Biochemist: The target is mercuric reductase from Bacillota, perhaps just one domain of it, and the binder is a nanobody.
Target sequence: MKVTLKIEGMACGMCEAHVCETIRKAVPDAKKVKASKRKGTATFVTDQSLSKDELAKAIEETGYTCTGMDVD
Starting nanobody, the first incumbent: QVQLQESGGGLVQAGSSLRLACAATGSDSPFDFMGWYRQAPGKQRGMVAIIAVEGNEYYADSVKGRFTISRDNAKNTVYLQMNSLKPEDTATYYCHAVTFYREGGYIGASAYWGQGTQVTVSS

This is the structural model for those sequences.
């Protein structure tokens, strides 16, 4: 399934890479991990079932604000 | 109980260097991320530098090339070498540590903050 996160706080050039590493640590099976500070989004593919609230909370503990999550 | 203790702040002239350290106690294993955030009066707390347990480093644009983050995983300690300091670097610097955990497929995180250490750079 494809997951799209809406993320605020990516204010720097390296913030995209930091968000990507955060996703890989929180979701070890994540593939095609990408982040865009211009769009305010991060996307990845996973086969695991996810709790929206728990993933958003885990991302926020690294210093970003997660304002939404869509799963396709 | 995890506690983070910052040290190395102070008052220096522009162009000087400082080295911050943050030691974590109460954890038997390295954190997934350790790093530094800063907050000046009237501003939001912002990322300065972050280092992963594997060694990947992330810097805010305003400090890249001047600040260097490092860590000693055996001591659960993170350092920030701050060179070519500017008055704009004046802030309270906070240590931050994060670990992720999975148990039975459950995703979670624990995050910790230090009390802060003041860095003041005079012109």
């Amino acid at each position: 399934m494809k997951v799209t996160l809406k993320i605020e706080g990516m204010a720097c050039g390296m913030c995209e890479a930091h968000v990507c590493e955060t996703i890989r640590k929180a979701v070890p099976d994540a593939k095609k991990v990408k982040a865009s500070k211009r769009k305010g989004t991060a996307t990845f593919v996973t086969d695991q079932s996810l709790s929206k609230d728990e993933l958003a909370k885990a991302i926020e503990e690294t210093g970003y604000t997660c304002t939404g999550m869509d799963v396709d | 109980q995890v506690q983070l203790q910052e040290s190395g702040g102070g008052l220096v002239q522009a162009g000087s260097s400082l080295r911050l350290a943050c030691a974590a106690t109460g954890s038997d294993s390295p954190f997934d991320f350790m790093g530094w955030y800063r907050q000046a009066p009237g501003k939001q707390r912002g990322m300065v530098a972050i280092i992963a347990v594997e060694g990947n480093e992330y810097y805010a644009d305003s400090v890249k090339g001047r600040f260097t983050i490092s860590r000693d995983n055996a001591k659960n300690t993170v350092y920030l070498q701050m060179n070519s300091l500017k008055p704009e670097d004046t802030a309270t610097y906070y240590c931050h540590a994060v670990t992720f955990y999975r148990e039975g497929g459950y995703i979670g995180a624990s995050a910790y903050w230090g009390q802060g250490t003041q860095v003041t750079v005079s012109s």
Every structure and every outcome we discuss is computed, not measured in a laboratory. Numbers run sequentially along each chain. The first trial is G108R + A111S, both in CDR3. How does the binder compare with the incumbent in its predicted binding to the target?

Structural biologist: It is predicted to bind better, so both swaps carry forward. Gly108 hardly meets the target, whereas Arg108 forms a salt bridge with the target's Glu54. Ala111 only rests against the target's Glu61; Ser111 keeps that contact and adds hydrogen bonds to Glu61 through both its backbone and its side chain. Phe100 and Arg102 give up a few contacts in exchange. The likely reason is that a positive charge and a small polar group suit these two acidic residues, though the trial can't say which swap matters more.

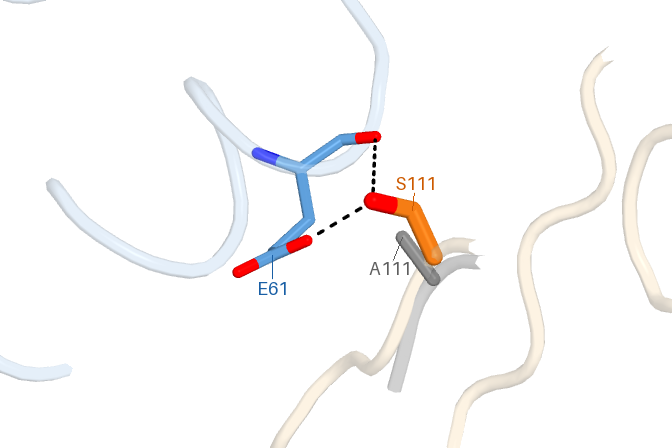
Close-up of A111S beside the target's Glu61, with the old side chain in gray, the new one in orange and the target's residue in blue. Each close-up shows one of several predicted models, with close polar atoms joined by dashes; the discussion ignores those that don't recur across predictions.

Biochemist: Next is V53Y + I107V + S110R, the first in CDR2 and the others in CDR3. Does this damage predicted binding?

Structural biologist: It doesn't; predicted binding improves, and all three swaps join the incumbent. The contacts don't explain why. Tyr53 has no steady partner on the target, Val107 covers the same Ala26 and Pro28 that Ile107 did, and Arg110 is no more than a near neighbor of Glu61, as Ser110 was. What we do learn is that the slightly smaller Val107 still fills its spot.

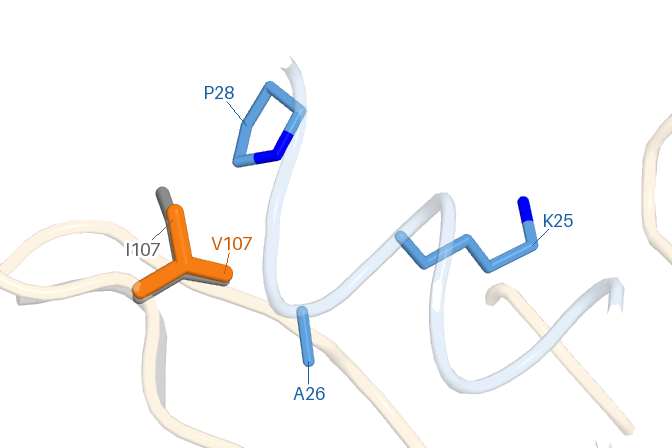
Close-up of I107V with the target's Lys25, Ala26 and Pro28.

Biochemist: Now Y58F in CDR2, with A109L + S111A in CDR3. Quick sanity check: gain, loss or wash?

Structural biologist: Loss, and a large one by prediction, so the incumbent stays. Tyr58 lies against the target's Met14, Ala17 and His18 and hydrogen-bonds to Glu21. Phe58 still packs there but can't make that bond, and the neighboring Asn56 loses its own bond to Glu21. Leu109 gains contact with the target's Lys57, while Ala111 drops the hydrogen bonds Ser111 made to Glu61. Losing polar partners for two glutamates probably hurts, but the three swaps can't be separated.

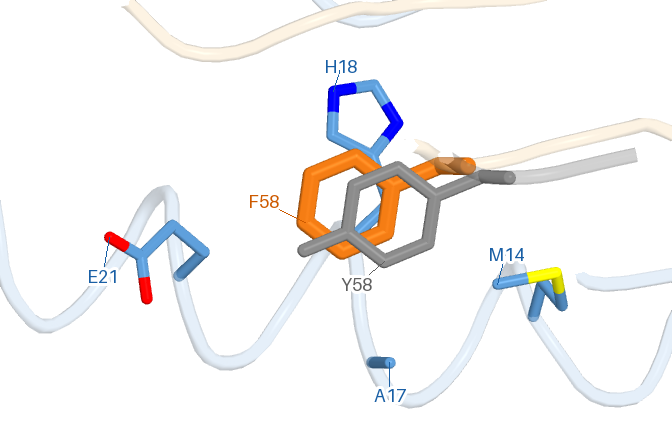
Close-up of Y58F with the target's Met14, Ala17, His18 and Glu21.

Biochemist: The next trial stays in CDR2 with Y58N + Y59S. How does it compare with the incumbent?

Structural biologist: It is predicted to bind far worse, and neither swap is kept. Asn58 reaches only Met14, losing Ala17, His18 and the bond to Glu21. Tyr59 had been packed on Met14, and Ser59 scarcely meets it. The binder's Met47 moves onto Met14 and His18, which doesn't make up the difference. Two small polar side chains probably cover this partly greasy surface too thinly.

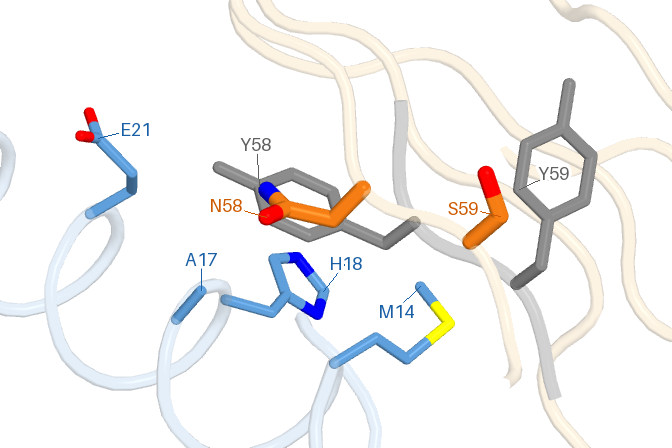
Close-up of Y58N and Y59S with the target's Met14, Ala17, His18 and Glu21.

Biochemist: On to Y106N + V107T, both in CDR3. Does the pair damage predicted binding?

Structural biologist: It does, severely, and the incumbent stands. Tyr106 sits on the target's Leu50 and Ser51, while Asn106 merely grazes Ser51. Thr107 holds on to Ala26 but loses Pro28. Farther off, Asn56 and Tyr58 lose their hydrogen bonds to Glu21, and Asp61 loses its bond to the backbone of the target's Gly13. Shrinking the aromatic and making the valine more polar both plausibly weaken the packing.

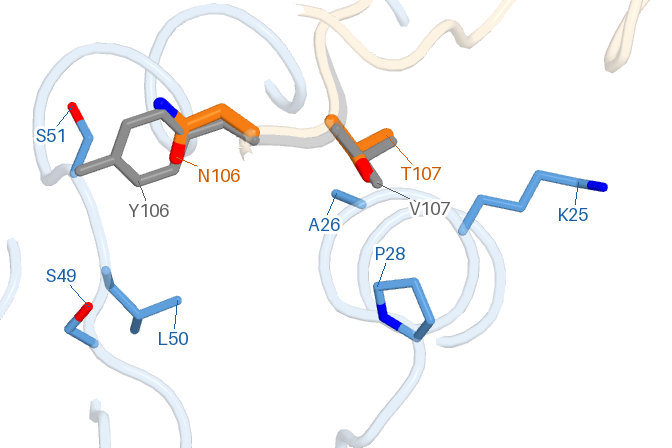
Close-up of V107T and Y106N with the target's Lys25, Ala26, Pro28, Ser49, Leu50 and Ser51.

Biochemist: Then Y59F in CDR2 with F100Y + S111H in CDR3. Gain, loss or wash?

Structural biologist: A large predicted loss; nothing carries over. The model can't place this variant with confidence, so there are no new contacts to interpret. At stake are Tyr59 on Met14, Phe100 against Lys25, Ala26 and Thr62, and the Ser111 bonds to Glu61. The swaps at 59 and 100 are mild, one removing a hydroxyl and one adding it, so the much bulkier His111 is a reasonable suspect, but no more than that.

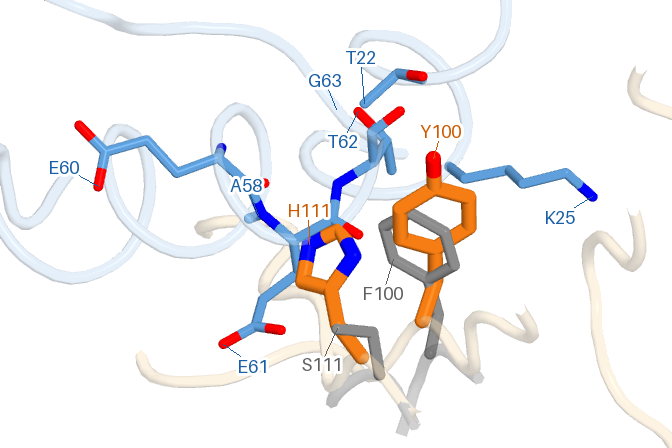
Close-up of F100Y and S111H, with the variant laid onto the earlier design's pose, and the target's Thr22, Lys25, Ala58, Glu60, Glu61, Thr62 and Gly63.

Biochemist: F100L + Y106R, again in CDR3. How does this one compare with the incumbent?

Structural biologist: Far worse, by prediction, so the incumbent is unchanged. Once more no placement is reliable. In the incumbent, Phe100 packs on Lys25, Ala26 and Thr62, and Tyr106 covers Leu50 and Ser51. Both swaps remove an aromatic ring from a packing position, which may be the common problem.

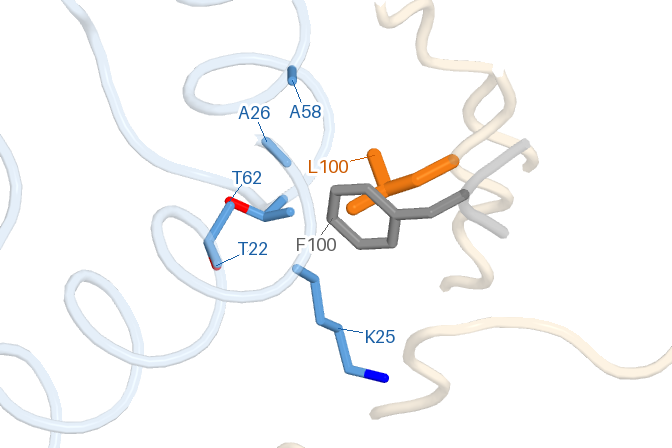
Close-up of F100L with the target's Thr22, Lys25, Ala26, Ala58 and Thr62.

Biochemist: V98A + S111H, also CDR3. Does it damage predicted binding?

Structural biologist: It does, badly, and both swaps are dropped. Val98 touches the target's Thr62 and Ser111 bonds to Glu61; the variant has no trustworthy pose to show what replaces them. Alanine offers less surface than valine, and histidine is far larger than serine, so either could contribute.

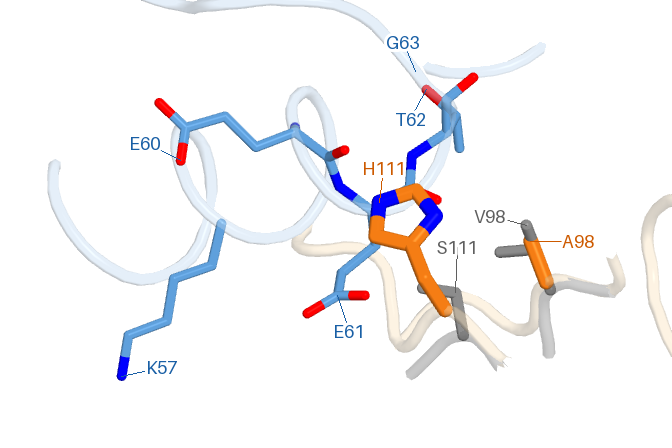
Close-up of S111H and V98A, with the variant laid onto the earlier design's pose, and the target's Lys57, Glu60, Glu61, Thr62 and Gly63.

Biochemist: N56S in CDR2 with F100R + R108K in CDR3. Gain, loss or wash?

Structural biologist: Loss, again predicted to be large, and the incumbent remains. The model finds no dependable pose. Asn56 had bonded to Glu21, Phe100 had packed around Lys25, and Arg108 had paired with the target's Glu54. Lys108 keeps the positive charge, so the likelier trouble is Arg100, which would bring a second positive charge toward Lys25.

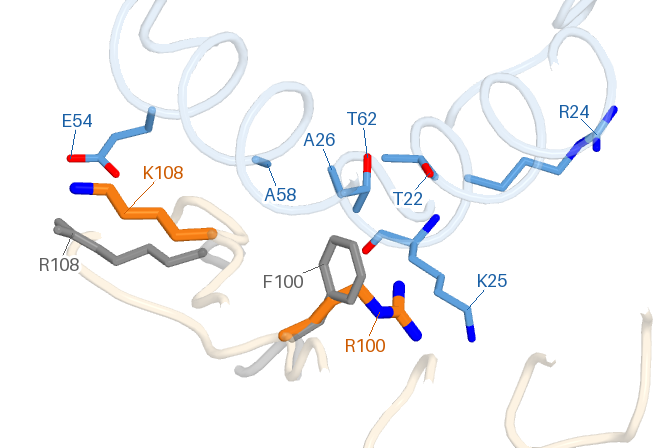
Close-up of F100R and R108K, with the variant laid onto the earlier design's pose, and the target's Thr22, Arg24, Lys25, Ala26, Glu54, Ala58 and Thr62.

Biochemist: N56H in CDR2 + Y106N in CDR3. How does the binder compare with the incumbent?

Structural biologist: It is predicted to bind far worse, so neither swap stays. Here the nanobody settles in a different pose. His56 packs on Glu21 and Arg24 where Asn56 made a hydrogen bond, and Asn106 lands on the target's Ala11, away from Leu50 and Ser51. Losing the large Tyr106 may loosen the original arrangement, though His56 could be just as responsible.

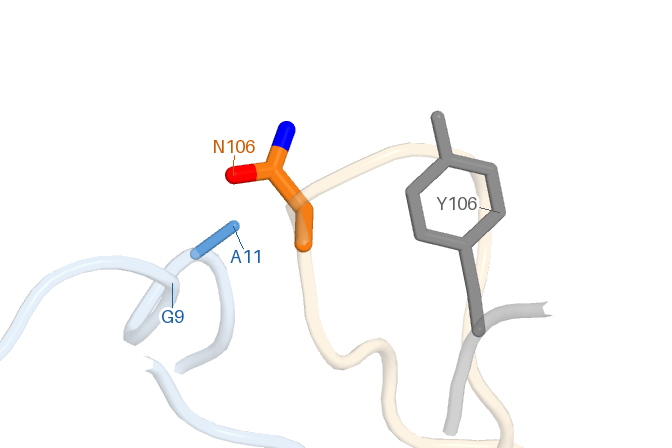
Close-up of Y106N, with the old binder laid onto the new pose, and the target's Gly9 and Ala11.

Biochemist: F33S in CDR1 + F100W in CDR3. Does this damage predicted binding?

Structural biologist: It does, heavily, and the incumbent holds. Phe33 has broad contacts, touching the target's His18, Glu21, Thr22, Lys25 and Thr62. The variant can't be placed confidently, but a serine is too small to cover that much surface. Trp100 keeps an aromatic ring in a bulkier form, and its share of the loss can't be told.

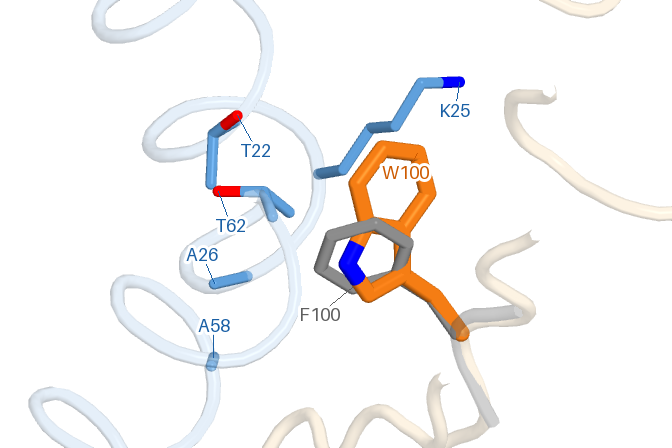
Close-up of F100W, with the variant laid onto the earlier design's pose, and the target's Thr22, Lys25, Ala26, Ala58 and Thr62.

Biochemist: F31P in CDR1 + Y101R in CDR3. Gain, loss or wash?

Structural biologist: Gain, as predicted, and both swaps enter the incumbent. Neither position has a steady contact with the target before or after, so the contacts don't account for the improvement. It may come from the loops themselves, but nothing here shows that.

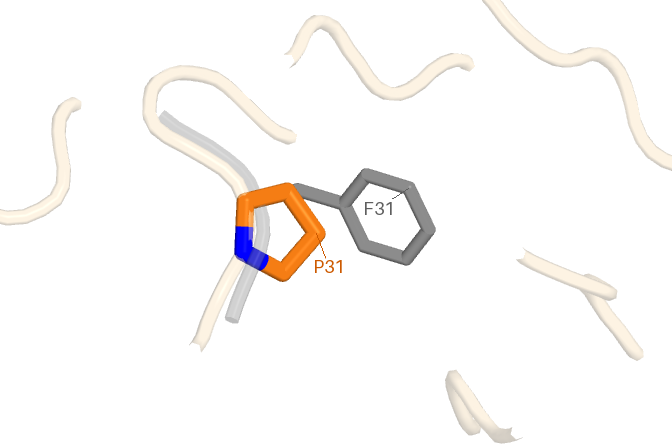
Close-up of F31P, where no target residue is close enough to be drawn.

Biochemist: E57D + Y58F, both in CDR2. How does it compare with the new incumbent?

Structural biologist: It is predicted to bind worse, plainly though not drastically, so the incumbent stays. Residue 57 is only marginally near Met14 either way. Phe58 keeps all of Tyr58's packing, on Met14, Ala17, His18 and Glu21, and loses just the hydrogen bond to Glu21. That missing bond is the most likely cost, although E57D came along with it.

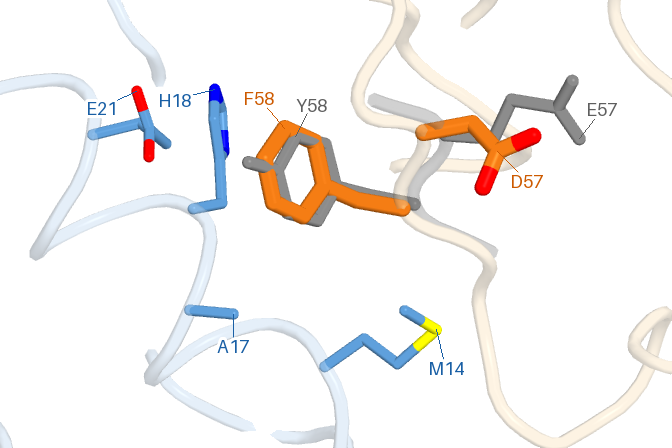
Close-up of Y58F and E57D with the target's Met14, Ala17, His18 and Glu21.

Biochemist: A52R + Y58K in CDR2, with S111Y in CDR3. Does this damage predicted binding?

Structural biologist: It does, by a wide margin, and all three swaps are discarded. There is no reliable pose. Ala52 had little contact with Glu21, so the bigger stakes are Tyr58's packing and Ser111's bonds to Glu61. Lysine could be drawn to Glu21 but lacks an aromatic ring, and Tyr111 has a hydroxyl like serine's on a much larger side chain. Size at 111 may therefore matter as well as polarity.

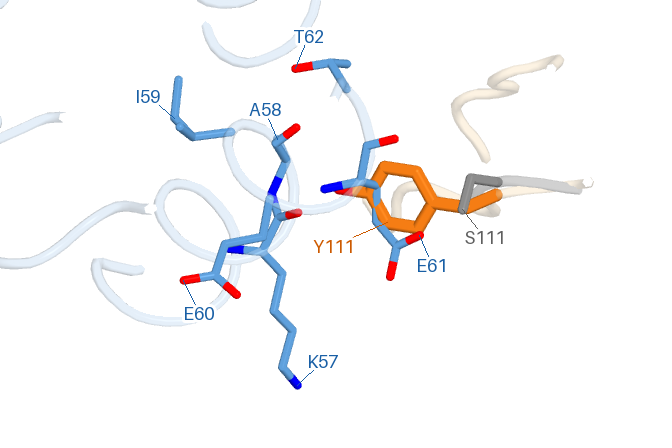
Close-up of S111Y, with the variant laid onto the earlier design's pose, and the target's Lys57, Ala58, Ile59, Glu60, Glu61 and Thr62.

Biochemist: I50Y in CDR2 + S111H in CDR3. Gain, loss or wash?

Structural biologist: Loss, a large one in the predictions, and no change to the incumbent. Ile50 packs on the target's His18, and Ser111 holds Glu61. With no confident pose, the fate of those contacts is unknown. Both swaps put a larger ring in place of a smaller side chain, so crowding is a fair guess.

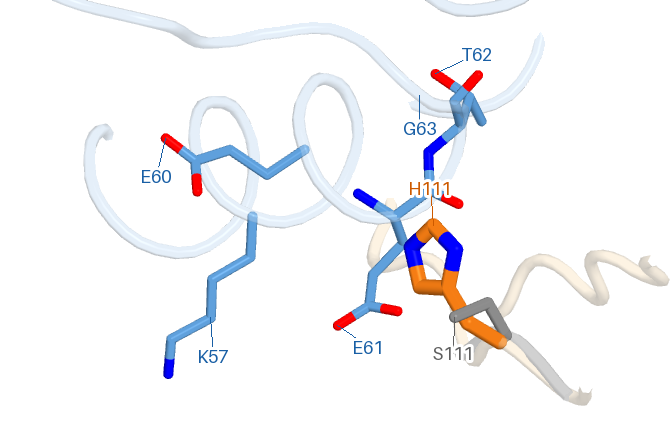
Close-up of S111H, with the variant laid onto the earlier design's pose, and the target's Lys57, Glu60, Glu61, Thr62 and Gly63.

Biochemist: N56K in CDR2 + F100L in CDR3. How does the binder compare with the incumbent?

Structural biologist: Far worse, the model predicts, and neither swap is kept. This time the contacts can be read. Lys56 finds no steady partner, even with the acidic Glu21 nearby, and Tyr58 loses its bond to Glu21 too. Leu100 touches Lys25 and Ala58 but leaves Ala26 and Thr62. Tyr106 also loses Leu50, and Val107 loses Pro28. Leucine's smaller, non-aromatic side chain probably fills the Phe100 site less well.

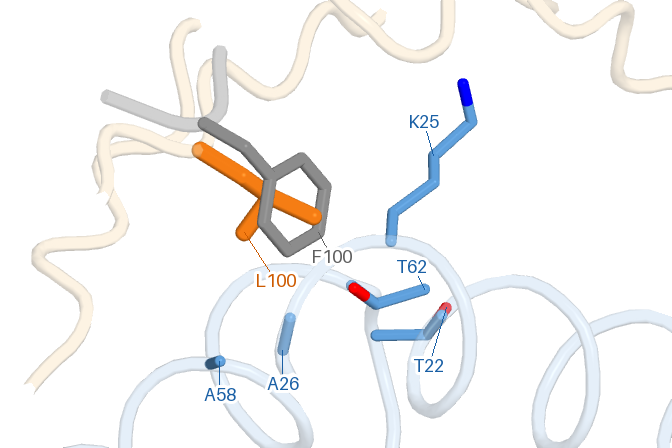
Close-up of F100L with the target's Thr22, Lys25, Ala26, Ala58 and Thr62.

Biochemist: N56T + Y59T, both in CDR2. Does the pair damage predicted binding?

Structural biologist: It does, strongly, and the incumbent stays. Thr56 has no steady contact where Asn56 bonded to Glu21, and Thr59 just brushes Cys12 and Met14 where Tyr59 packed on Met14. Tyr58 lets go of Glu21 as well, while His96 gains a contact with Thr62. Threonine is likely too small to replace the tyrosine on Met14.

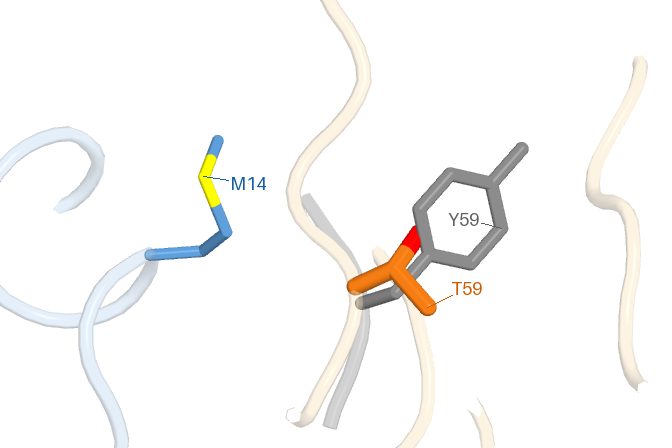
Close-up of Y59T with the target's Met14.

Biochemist: F33M in CDR1 + Y106P in CDR3. Gain, loss or wash?

Structural biologist: Loss, predicted to be large, so both swaps are rejected. No pose is dependable. Met33 is still greasy but has no ring to spread over His18, Glu21, Thr22, Lys25 and Thr62, and Pro106 is much smaller than the tyrosine that covers Leu50 and Ser51. Lost aromatic surface is the simplest explanation, without saying which position dominates.

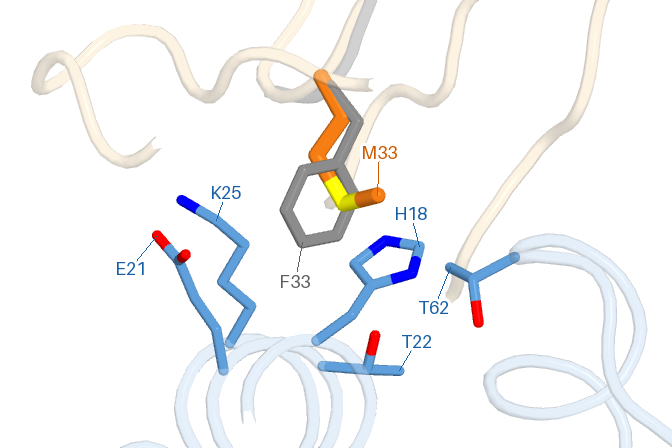
Close-up of F33M, with the variant laid onto the earlier design's pose, and the target's His18, Glu21, Thr22, Lys25 and Thr62.

Biochemist: So which design finishes as the best?

Structural biologist: The one made by F31P + Y101R, which also carries G108R, A111S, V53Y, I107V and S110R. It is predicted to bind far better than the starting nanobody.
Best design: QVQLQESGGGLVQAGSSLRLACAATGSDSPPDFMGWYRQAPGKQRGMVAIIAYEGNEYYADSVKGRFTISRDNAKNTVYLQMNSLKPEDTATYYCHAVTFRREGGYVRARSYWGQGTQVTVSS

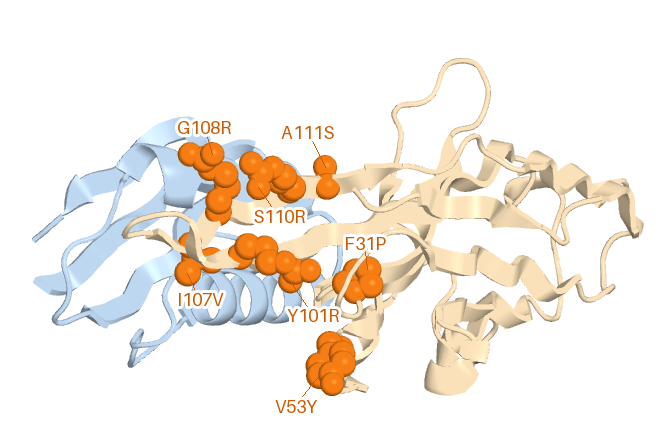
The whole final complex, with the target in pale blue, the binder in pale orange and the side chains that differ from the start as orange spheres.

Biochemist: What does this target want from a binder?

Structural biologist: The predictions favor aromatic side chains at 33, 58, 59, 100 and 106, spread over the target's helices and the loop at Leu50 and Ser51. Every replacement tried there fares worse, even the conservative Y59F, F100Y and F100W, though always alongside other swaps. Tyr58 should keep its hydroxyl as well as its ring, since Y58F loses in both of its trials.

The acidic residues want polar or positive partners. Asn56 serves Glu21, and serine, histidine, lysine and threonine all do worse in its place, each in mixed company. At 111, a small polar serine suits Glu61; alanine, histidine and tyrosine all appear in losing trials. Arg108 pairs with the target's Glu54, and Asp32 and the binder's own Glu54 pair with Lys25, so it seems wise to avoid adding positive charge near that lysine. Modest greasy side chains look right at 50, 98 and 107, where isoleucine can become valine at 107 without harm.

Finally, some predicted gains come with swaps that hardly touch the target, at 31, 53, 101 and 110. They are worth keeping, but the contacts offer no rule to draw from them.